Notes on an antibody Fv against an autophagy-related protein

Target, autophagy-related protein: MKFRFKEETPAEQRRQEAEKIRAKYPERIPVVVERVPKSQIPEIDKRKFLVPNDITMAQFMWIIRKRIQLAPEKAIFLFVDKTIPQSSSTMGQIYADHKDEDGFLYIAYGGENTFGGELKVGV

Starting Fv, numbered sequentially along each chain: VH: EVQLVQSGAEVKKPGASVKVSCKASGYTFTSFSIHWVRQAPGQGLEWIGGIYPKSGTTIYRRKFQGRVTMTADTSTSTVYMELSSLRSEDTAVYYCARRRFIFGYYWGQGTLVTVSS VL: DVQVTQSPSSLSASVGDRVTITCRSSQSLIDLLDLTGLSWYLHKPGKAPQLLIYEASTRASGVPDRFSGSGSGTDFTLTISSLQPEDFATYYCMQSVNYPLTFGQGTKVEIK

The two are predicted to dock like this:
Amino acid sequence: MKFRFKEETPAEQRRQEAEKIRAKYPERIPVVVERVPKSQIPEIDKRKFLVPNDITMAQFMWIIRKRIQLAPEKAIFLFVDKTIPQSSSTMGQIYADHKDEDGFLYIAYGGENTFGGELKVGV
Amino acid sequence: EVQLVQSGAEVKKPGASVKVSCKASGYTFTSFSIHWVRQAPGQGLEWIGGIYPKSGTTIYRRKFQGRVTMTADTSTSTVYMELSSLRSEDTAVYYCARRRFIFGYYWGQGTLVTVSS
Amino acid sequence: DVQVTQSPSSLSASVGDRVTITCRSSQSLIDLLDLTGLSWYLHKPGKAPQLLIYEASTRASGVPDRFSGSGSGTDFTLTISSLQPEDFATYYCMQSVNYPLTFGQGTKVEIK
Repeated sequence: MKFRFKEETPAEQRRQEAEKIRAKYPERIPVVVERVPKSQIPEIDKRKFLVPNDITMAQFMWIIRKRIQLAPEKAIFLFVDKTIPQSSSTMGQIYADHKDEDGFLYIAYGGENTFGGELKVGV
Repeated sequence: EVQLVQSGAEVKKPGASVKVSCKASGYTFTSFSIHWVRQAPGQGLEWIGGIYPKSGTTIYRRKFQGRVTMTADTSTSTVYMELSSLRSEDTAVYYCARRRFIFGYYWGQGTLVTVSS
Repeated sequence: DVQVTQSPSSLSASVGDRVTITCRSSQSLIDLLDLTGLSWYLHKPGKAPQLLIYEASTRASGVPDRFSGSGSGTDFTLTISSLQPEDFATYYCMQSVNYPLTFGQGTKVEIK
């Protein structure tokens, strides 16, 4: 998936922004969240988040659901590197394992459990 | 399941120190902060401070700064809180708790510390 | 420091009564993620505090429907719609947006 933030912002600028944020907020991680193209799930109203490193992926999913006002019966899936991380993993651990070279963690979300093809489960 | 098991009750004299342990299990110890909260008899809950075990970084409530030290031992998944220069006002039940931002805490069973002459 | 103040400090009630407890914060409790960092706890002597409500109005897992939270910004309310025998306890609000983390002074709910 091509993230609009990466396409719209030069790499050196993204790197500098992530470094500044990490220096100012060492207990948080910089995350970019964007909707998978052509998904019917509501679009999120902002894409950059300062996420506490000690919340879980499940808790971050709850935050995203609330922000897009997703009805309780509707499914949402969050993808990191085209896979679905374990819901019990902390955002700090996911960041350590999956951060981009620019220092941001990129997360895609959609209403289906597939990302550009067959589902790939992180093990 | 997440469990926090604290050391047993302590009786101390004024001027002494106490060190309370909190052993964590059921989760990745280094991924979550551990916080300490106390309740003196007839009083409400009072946050003392917290520690991030991965970095050893601590944050203390100002009134305890200089008297409290929190440490973590990652090899045993145990956090310690040491409170020095004890006074009778420090008599309380001390709780450790795993913080999750705004989503609440998992609590230890509590440790009674009694300070009397 | 962010102060949170509860009202009342205590109340007497009977089984079946509607109980309302308020919490006021000296500052807005909206954090960097646009979430409200206000929670409600139930505490009984000899037991650890039990989370009832987080994010001002979200009921924690396993908490009965008679407990509800409302409010935003600086003014918050915990309501027990029909008091049960197990609900006689002390209730605390807590803010988790800024260090130091702070609790209200507590509201003791006693049997009439």

All structures and outcomes here were computed predictions, not measurements.

Round 1 swapped heavy phenylalanine 32 to proline and light leucine 33 to tyrosine. The phenylalanine had rested against target Asp54, Thr56 and Thr90, and the leucine against target Phe49. In predicted binding against the starting baseline, the advantage went to the baseline by far. The variant could not be placed reliably on the target. Proline may have distorted its loop, or tyrosine crowded its site.

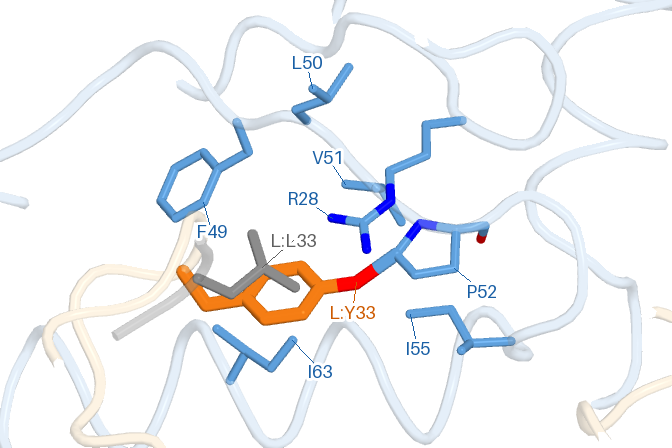
Light leucine 33 to tyrosine near target Phe49 and Val51, with the old side chain gray, the new one orange and target residues blue. Dashes in these pictures mark polar contacts in a single prediction; the text counts only contacts that most of the models share.

Round 2 swapped heavy arginine 100 to phenylalanine and light aspartate 34 to tryptophan. The arginine had grazed target Gln59, while the aspartate formed a salt bridge with target Arg67. Summed up briefly, the prediction was much worse. No dependable complex emerged. Trading a charge pair for a bulky neutral ring was a plausible cause, though the swaps were not separated.

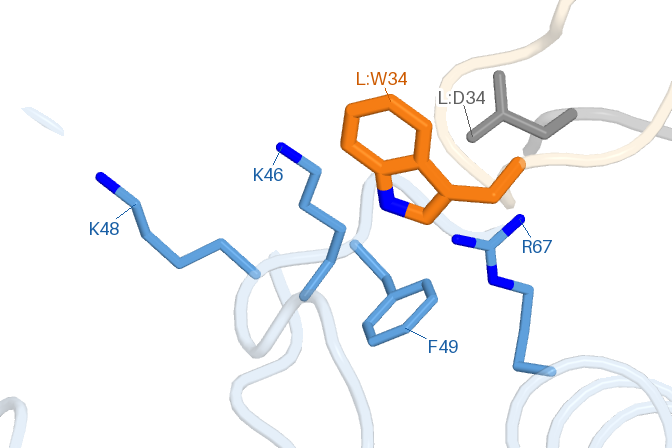
Light aspartate 34 to tryptophan near target Lys46 and Arg67.

Round 3 changed heavy tyrosine 52 to aspartate and heavy phenylalanine 103 to glutamate. The tyrosine had no consistent partner, and the phenylalanine lay against target Gln59, Trp62 and Ile63. With these swaps, the Fv was predicted to rank far below the baseline. Its placement was uncertain, perhaps partly because a carboxylate is costly to bury against tryptophan and isoleucine.

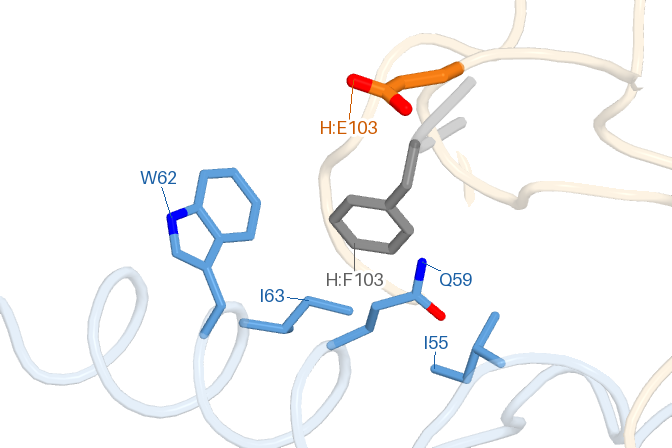
Heavy phenylalanine 103 to glutamate near target Gln59, Trp62 and Ile63.

Round 4 paired heavy phenylalanine 103 to histidine, on that same patch, with light aspartate 34 to glutamate, opposite target Arg67. Set against the baseline, the variant was at a large predicted disadvantage. No clear binding mode appeared. Histidine is more polar than phenylalanine and glutamate is longer than aspartate, so either seemingly mild swap could have spoiled the fit.

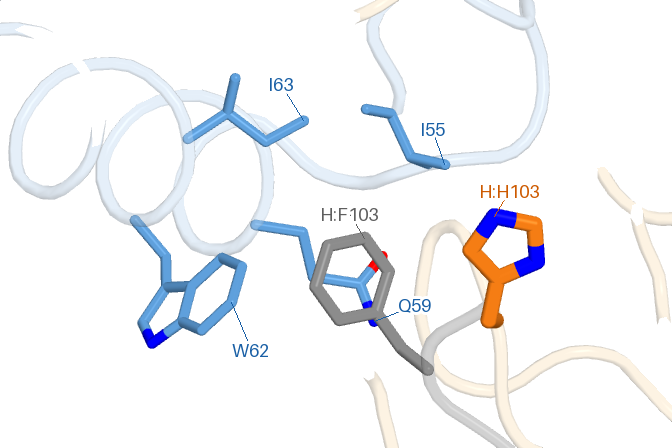
Heavy phenylalanine 103 to histidine, overlaid on the baseline pose near target Trp62 and Ile63.

Round 5 swapped heavy arginine 100 to tyrosine and light aspartate 31 to glycine. The old residues had only brushed target Gln59 and Arg28, respectively. The computed verdict, in short, was far worse. The model gave no trustworthy contacts. Glycine may have loosened CDR-L1 and removed an attraction to target Arg28, or the new ring may have fitted poorly in CDR-H3.

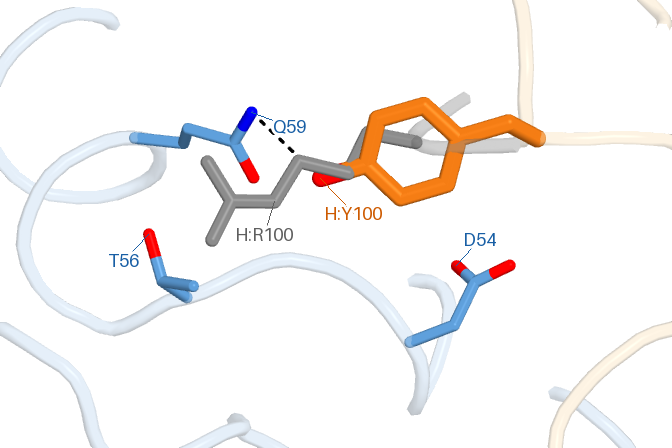
Heavy arginine 100 to tyrosine near target Asp54, Thr56 and Gln59.

Round 6 changed heavy serine 33 to leucine and heavy arginine 100 to glutamine. The serine had hydrogen-bonded to target Asp54, and the arginine had skimmed target Gln59. As a binder, the variant was expected to rank alongside the baseline, which was kept. Heavy Leu33 lost the hydrogen bond and scarcely reached target Asp54, while heavy Gln100 still skimmed target Gln59. Neither old side chain seemed essential, although opposing effects could have cancelled.

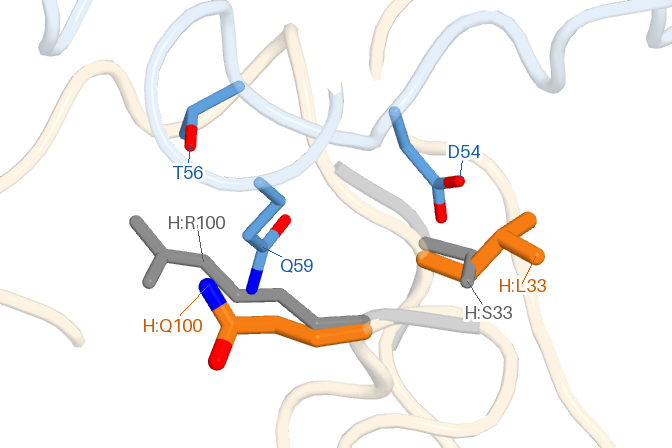
Heavy arginine 100 to glutamine and heavy serine 33 to leucine near target Asp54 and Gln59.

Round 7 combined light aspartate 31 to glycine with light tyrosine 54 to tryptophan. The aspartate had just reached target Arg28, and the tyrosine, a framework residue, leaned on target Trp62. On modelled binding, the baseline held a wide advantage. The variant found no convincing pose. Two poor results sharing the glycine cast suspicion on it, but the larger ring could also have interfered.

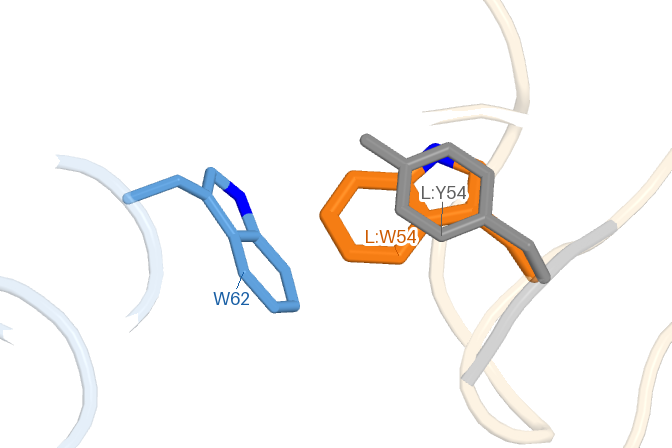
Light tyrosine 54 to tryptophan, overlaid on the baseline pose beside target Trp62.

Round 8 swapped light glycine 37 to alanine in CDR-L1 and light leucine 101 to phenylalanine in CDR-L3. Neither old residue had kept contact with the target. In a word, the prediction was worse. The complex was uncertain, and the contacts did not explain the decline.

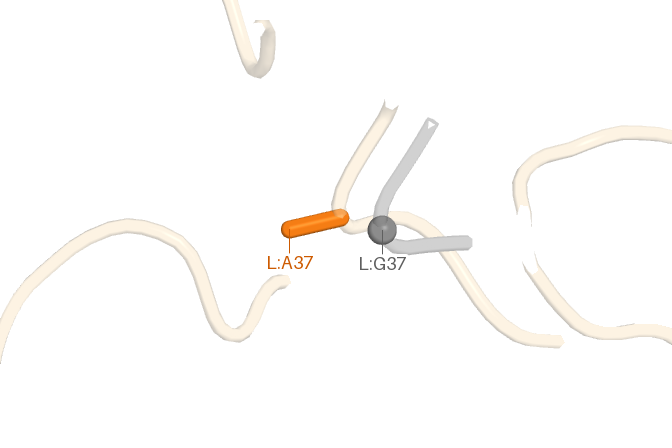
Light glycine 37 to alanine, with no target residue close enough to draw.

Round 9 changed heavy tyrosine 52 to arginine, heavy arginine 100 to serine and light leucine 35 to methionine. Only the leucine had substantial contacts, with target Ile63 and Lys66. With this trio, the Fv fell far below the baseline in predicted binding. No reliable pose resulted. Flexible methionine may have filled the leucine's space less well, but the heavy swaps could equally have been responsible.

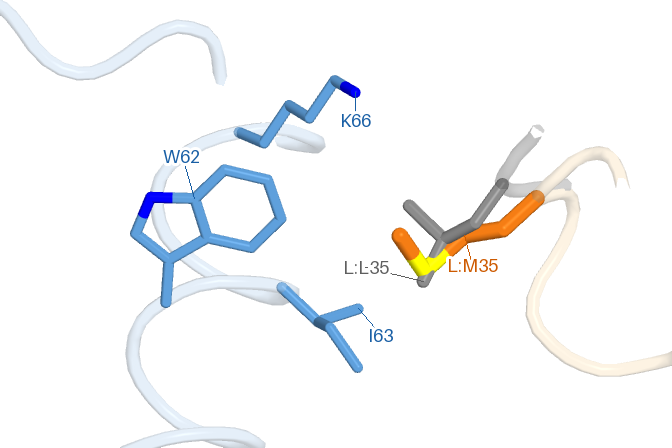
Light leucine 35 to methionine near target Trp62, Ile63 and Lys66.

Round 10 swapped heavy serine 33 to tyrosine, heavy serine 55 to asparagine and light glycine 37 to alanine. Of these, only heavy Ser33 had a steady partner, through its hydrogen bond to target Asp54. Against the baseline, the predicted advantage went strongly to the variant, which became the new baseline.

Heavy Tyr33 lay against target Glu27 and made a backbone hydrogen bond with target Asp54, while the other new residues had no lasting contacts. Heavy Tyr52 now met target Asn53, and heavy Arg99 gained packing and a salt bridge with target Asp54. Meanwhile, heavy Phe101 left target Pro52 and Ile55, and heavy Phe103 left target Gln59. The tyrosine's longer reach may have encouraged this shift, though it was not tested alone.

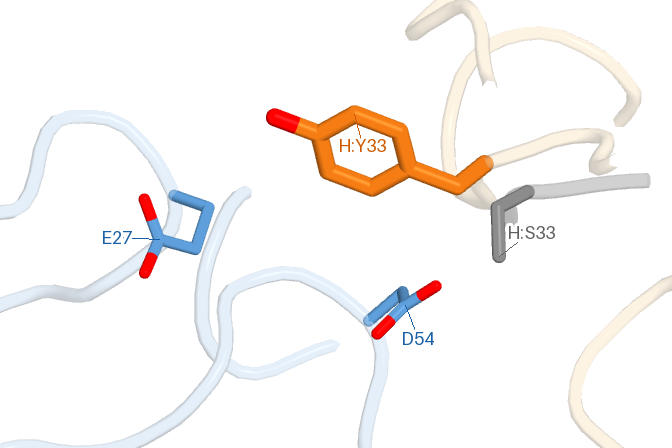
Heavy serine 33 to tyrosine near target Glu27 and Asp54.

Round 11 changed heavy serine 31 to alanine and heavy lysine 54 to serine. The serine had sat against target Thr90, and the lysine had grazed target Gln93 and Ala96. The one-word prediction was better, and both swaps were carried forward. Heavy Ala31 touched target Thr90 and Gln93, heavy Ser54 had no regular partner, and light Asp31 gained a salt bridge with target Arg28. A methyl group may have suited this edge better than a hydroxyl, or removing the long lysine may have let the Fv settle.

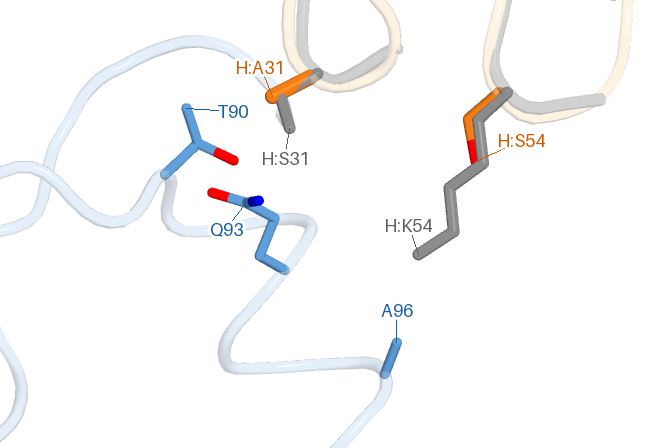
Heavy serine 31 to alanine and heavy lysine 54 to serine near target Thr90, Gln93 and Ala96.

Round 12 swapped heavy tyrosine 33 to lysine, heavy isoleucine 102 to tyrosine and light aspartate 31 to glutamine. On the target, the tyrosine had engaged Glu27 and Asp54, the isoleucine Trp62 and Ile63, and the aspartate Arg28. The resulting Fv was computed to rank far beneath the baseline. It had no credible placement, possibly because ring packing, a hydrophobic fit and a salt bridge were all disturbed together.

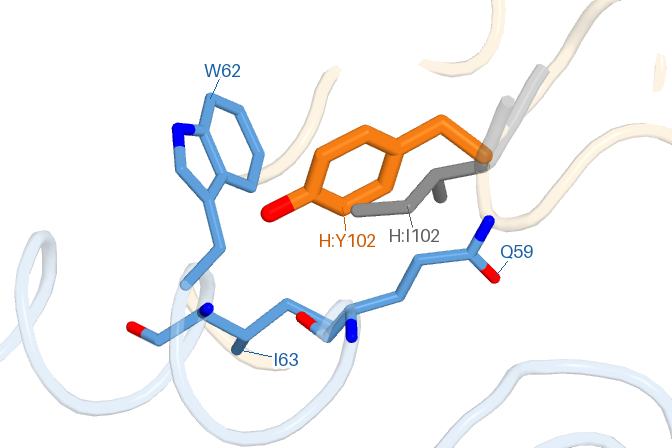
Heavy isoleucine 102 to tyrosine, overlaid on the baseline pose near target Gln59, Trp62 and Ile63.

Round 13 changed heavy threonine 28 to aspartate, light aspartate 34 to glutamate and light leucine 35 to aspartate. The threonine had brushed target Gln93, the aspartate had bridged target Lys46 and Arg67, and the leucine had covered target Ile63 and Lys66. In expected binding, the advantage lay heavily with the baseline. The pose was unresolved. Extra negative charge probably could not replace nonpolar packing, and the glutamate, as in round 4, may have misplaced its carboxylate.

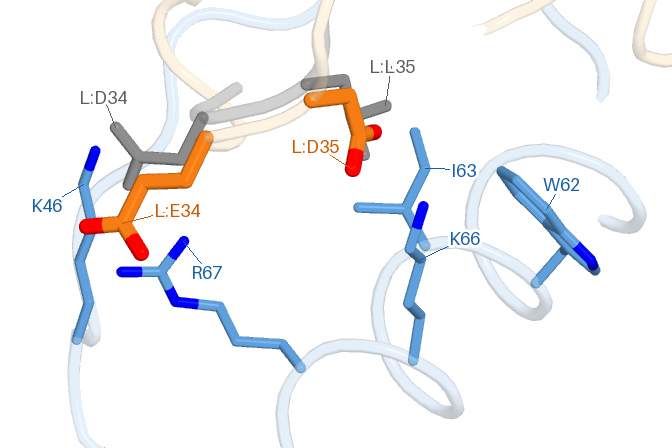
Light leucine 35 to aspartate and light aspartate 34 to glutamate, overlaid on the baseline pose near target Lys46, Ile63, Lys66 and Arg67.

Round 14 swapped heavy threonine 57 to asparagine and heavy arginine 100 to leucine. The threonine had no stable contact, while the arginine by now had a backbone hydrogen bond with target Gln59. Put in a word, the modelled result was better, and this became the baseline. Heavy Leu100 kept that bond, heavy Asn57 remained unengaged, and heavy Ile102 gained packing against target Gln59. The bond evidently did not need arginine, and leucine may have helped seat CDR-H3, though either swap could have contributed.

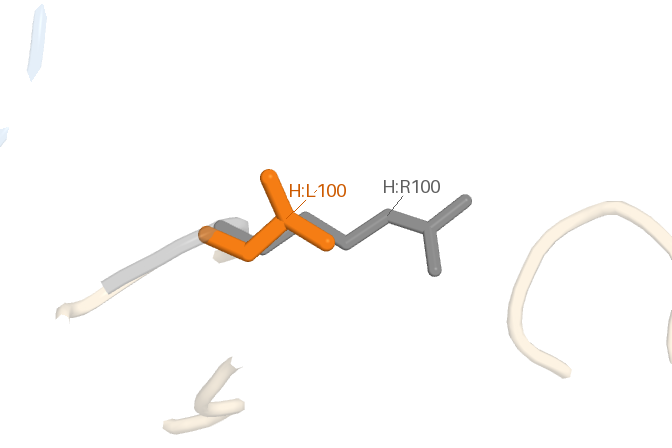
Heavy arginine 100 to leucine, with no target residue close enough to draw.

Round 15 changed heavy tyrosine 52 to phenylalanine, light leucine 32 to proline and light glutamate 55 to proline. The tyrosine had touched target Asn53, and the glutamate had paired with target Lys66. The leucine had nestled among target Tyr25, Arg28 and Leu50, with a backbone hydrogen bond to target Lys46. With these swaps, the Fv was predicted to rank below the baseline.

Heavy Phe52 kept its contact, and light Leu33 gained one with target Ile63. Light Pro32 held target Lys46 and Leu50 but lost Tyr25 and Arg28, and light Pro55 offered no salt bridge. Those light-chain losses seemed the likeliest cause.

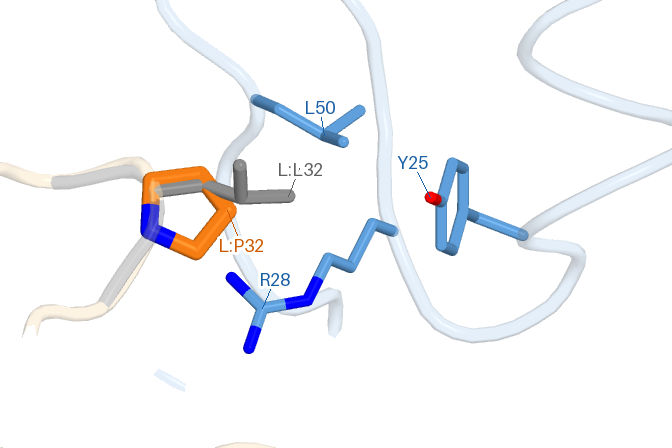
Light leucine 32 to proline near target Tyr25, Arg28 and Leu50.

Round 16 swapped heavy serine 54 to asparagine, heavy phenylalanine 101 to lysine and light leucine 101 to tyrosine. The phenylalanine had a faint contact with target Gln59, and the others had none that persisted. Against the baseline, predicted binding favored the variant, and all three swaps were kept. Heavy Lys101 likewise grazed target Gln59, and the other two stayed unengaged. Heavy Tyr33 gained packing against target Asp54, while light Asp34 lost packing against target Arg67 but kept the salt bridge. These small shifts did not clearly explain the gain.

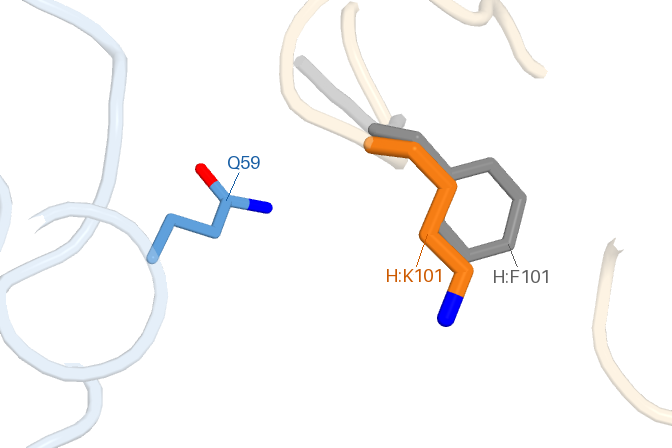
Heavy phenylalanine 101 to lysine near target Gln59.

The round 16 design was the best overall, with a confidently modelled interface and predicted binding far better than the start: VH: EVQLVQSGAEVKKPGASVKVSCKASGYTFTAFYIHWVRQAPGQGLEWIGGIYPNNGNTIYRRKFQGRVTMTADTSTSTVYMELSSLRSEDTAVYYCARRLKIFGYYWGQGTLVTVSS VL: DVQVTQSPSSLSASVGDRVTITCRSSQSLIDLLDLTALSWYLHKPGKAPQLLIYEASTRASGVPDRFSGSGSGTDFTLTISSLQPEDFATYYCMQSVNYPYTFGQGTKVEIK

It carried heavy Ala31, Tyr33, Asn54, Asn55, Asn57, Leu100 and Lys101, with light Ala37 and Tyr101.

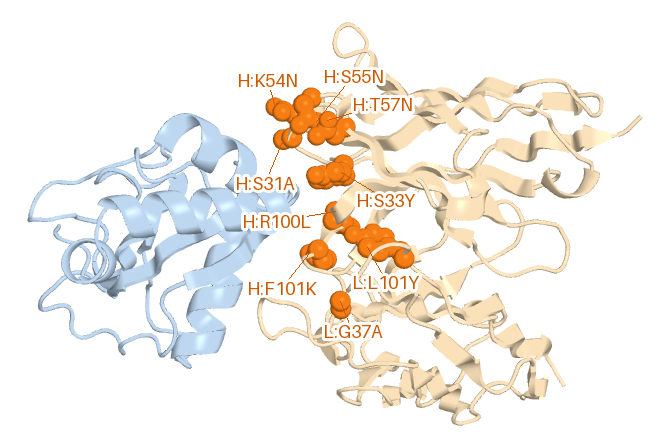
The whole final complex, with the target pale blue, the binder pale orange and side chains that differ from the start as orange spheres.

On the light chain, the predictions favored leucines flanked by acids. Light Leu32, Leu33 and Leu35 covered a surface including target Tyr25, Phe49, Leu50, Val51, Trp62 and Ile63. Around them, light Asp31 paired with target Arg28, light Asp34 with target Lys46 and Arg67, and light Glu55 with target Lys66. Light Tyr99 added a hydrogen bond to target Glu27.

On the heavy chain, they favored small Ala31 against target Thr90 and Gln93, aromatic Phe32, Tyr33 and Tyr52 around target Glu27, Asn53 and Asp54, and positive Arg99 opposite target Asp54. Aliphatic heavy Ile102 covered the target helix at Gln59, Trp62 and Ile63, beside the backbone bond from heavy Leu100.

The predictions disfavored designs that put charged or more polar residues against target Trp62 and Ile63, removed the light-chain acids, lengthened light Asp34, or placed proline at contact positions. Designs with an aromatic ring at heavy 100 or 102, or at light 33, also fared poorly. Because every round combined swaps, these preferences remained inferences about individual positions.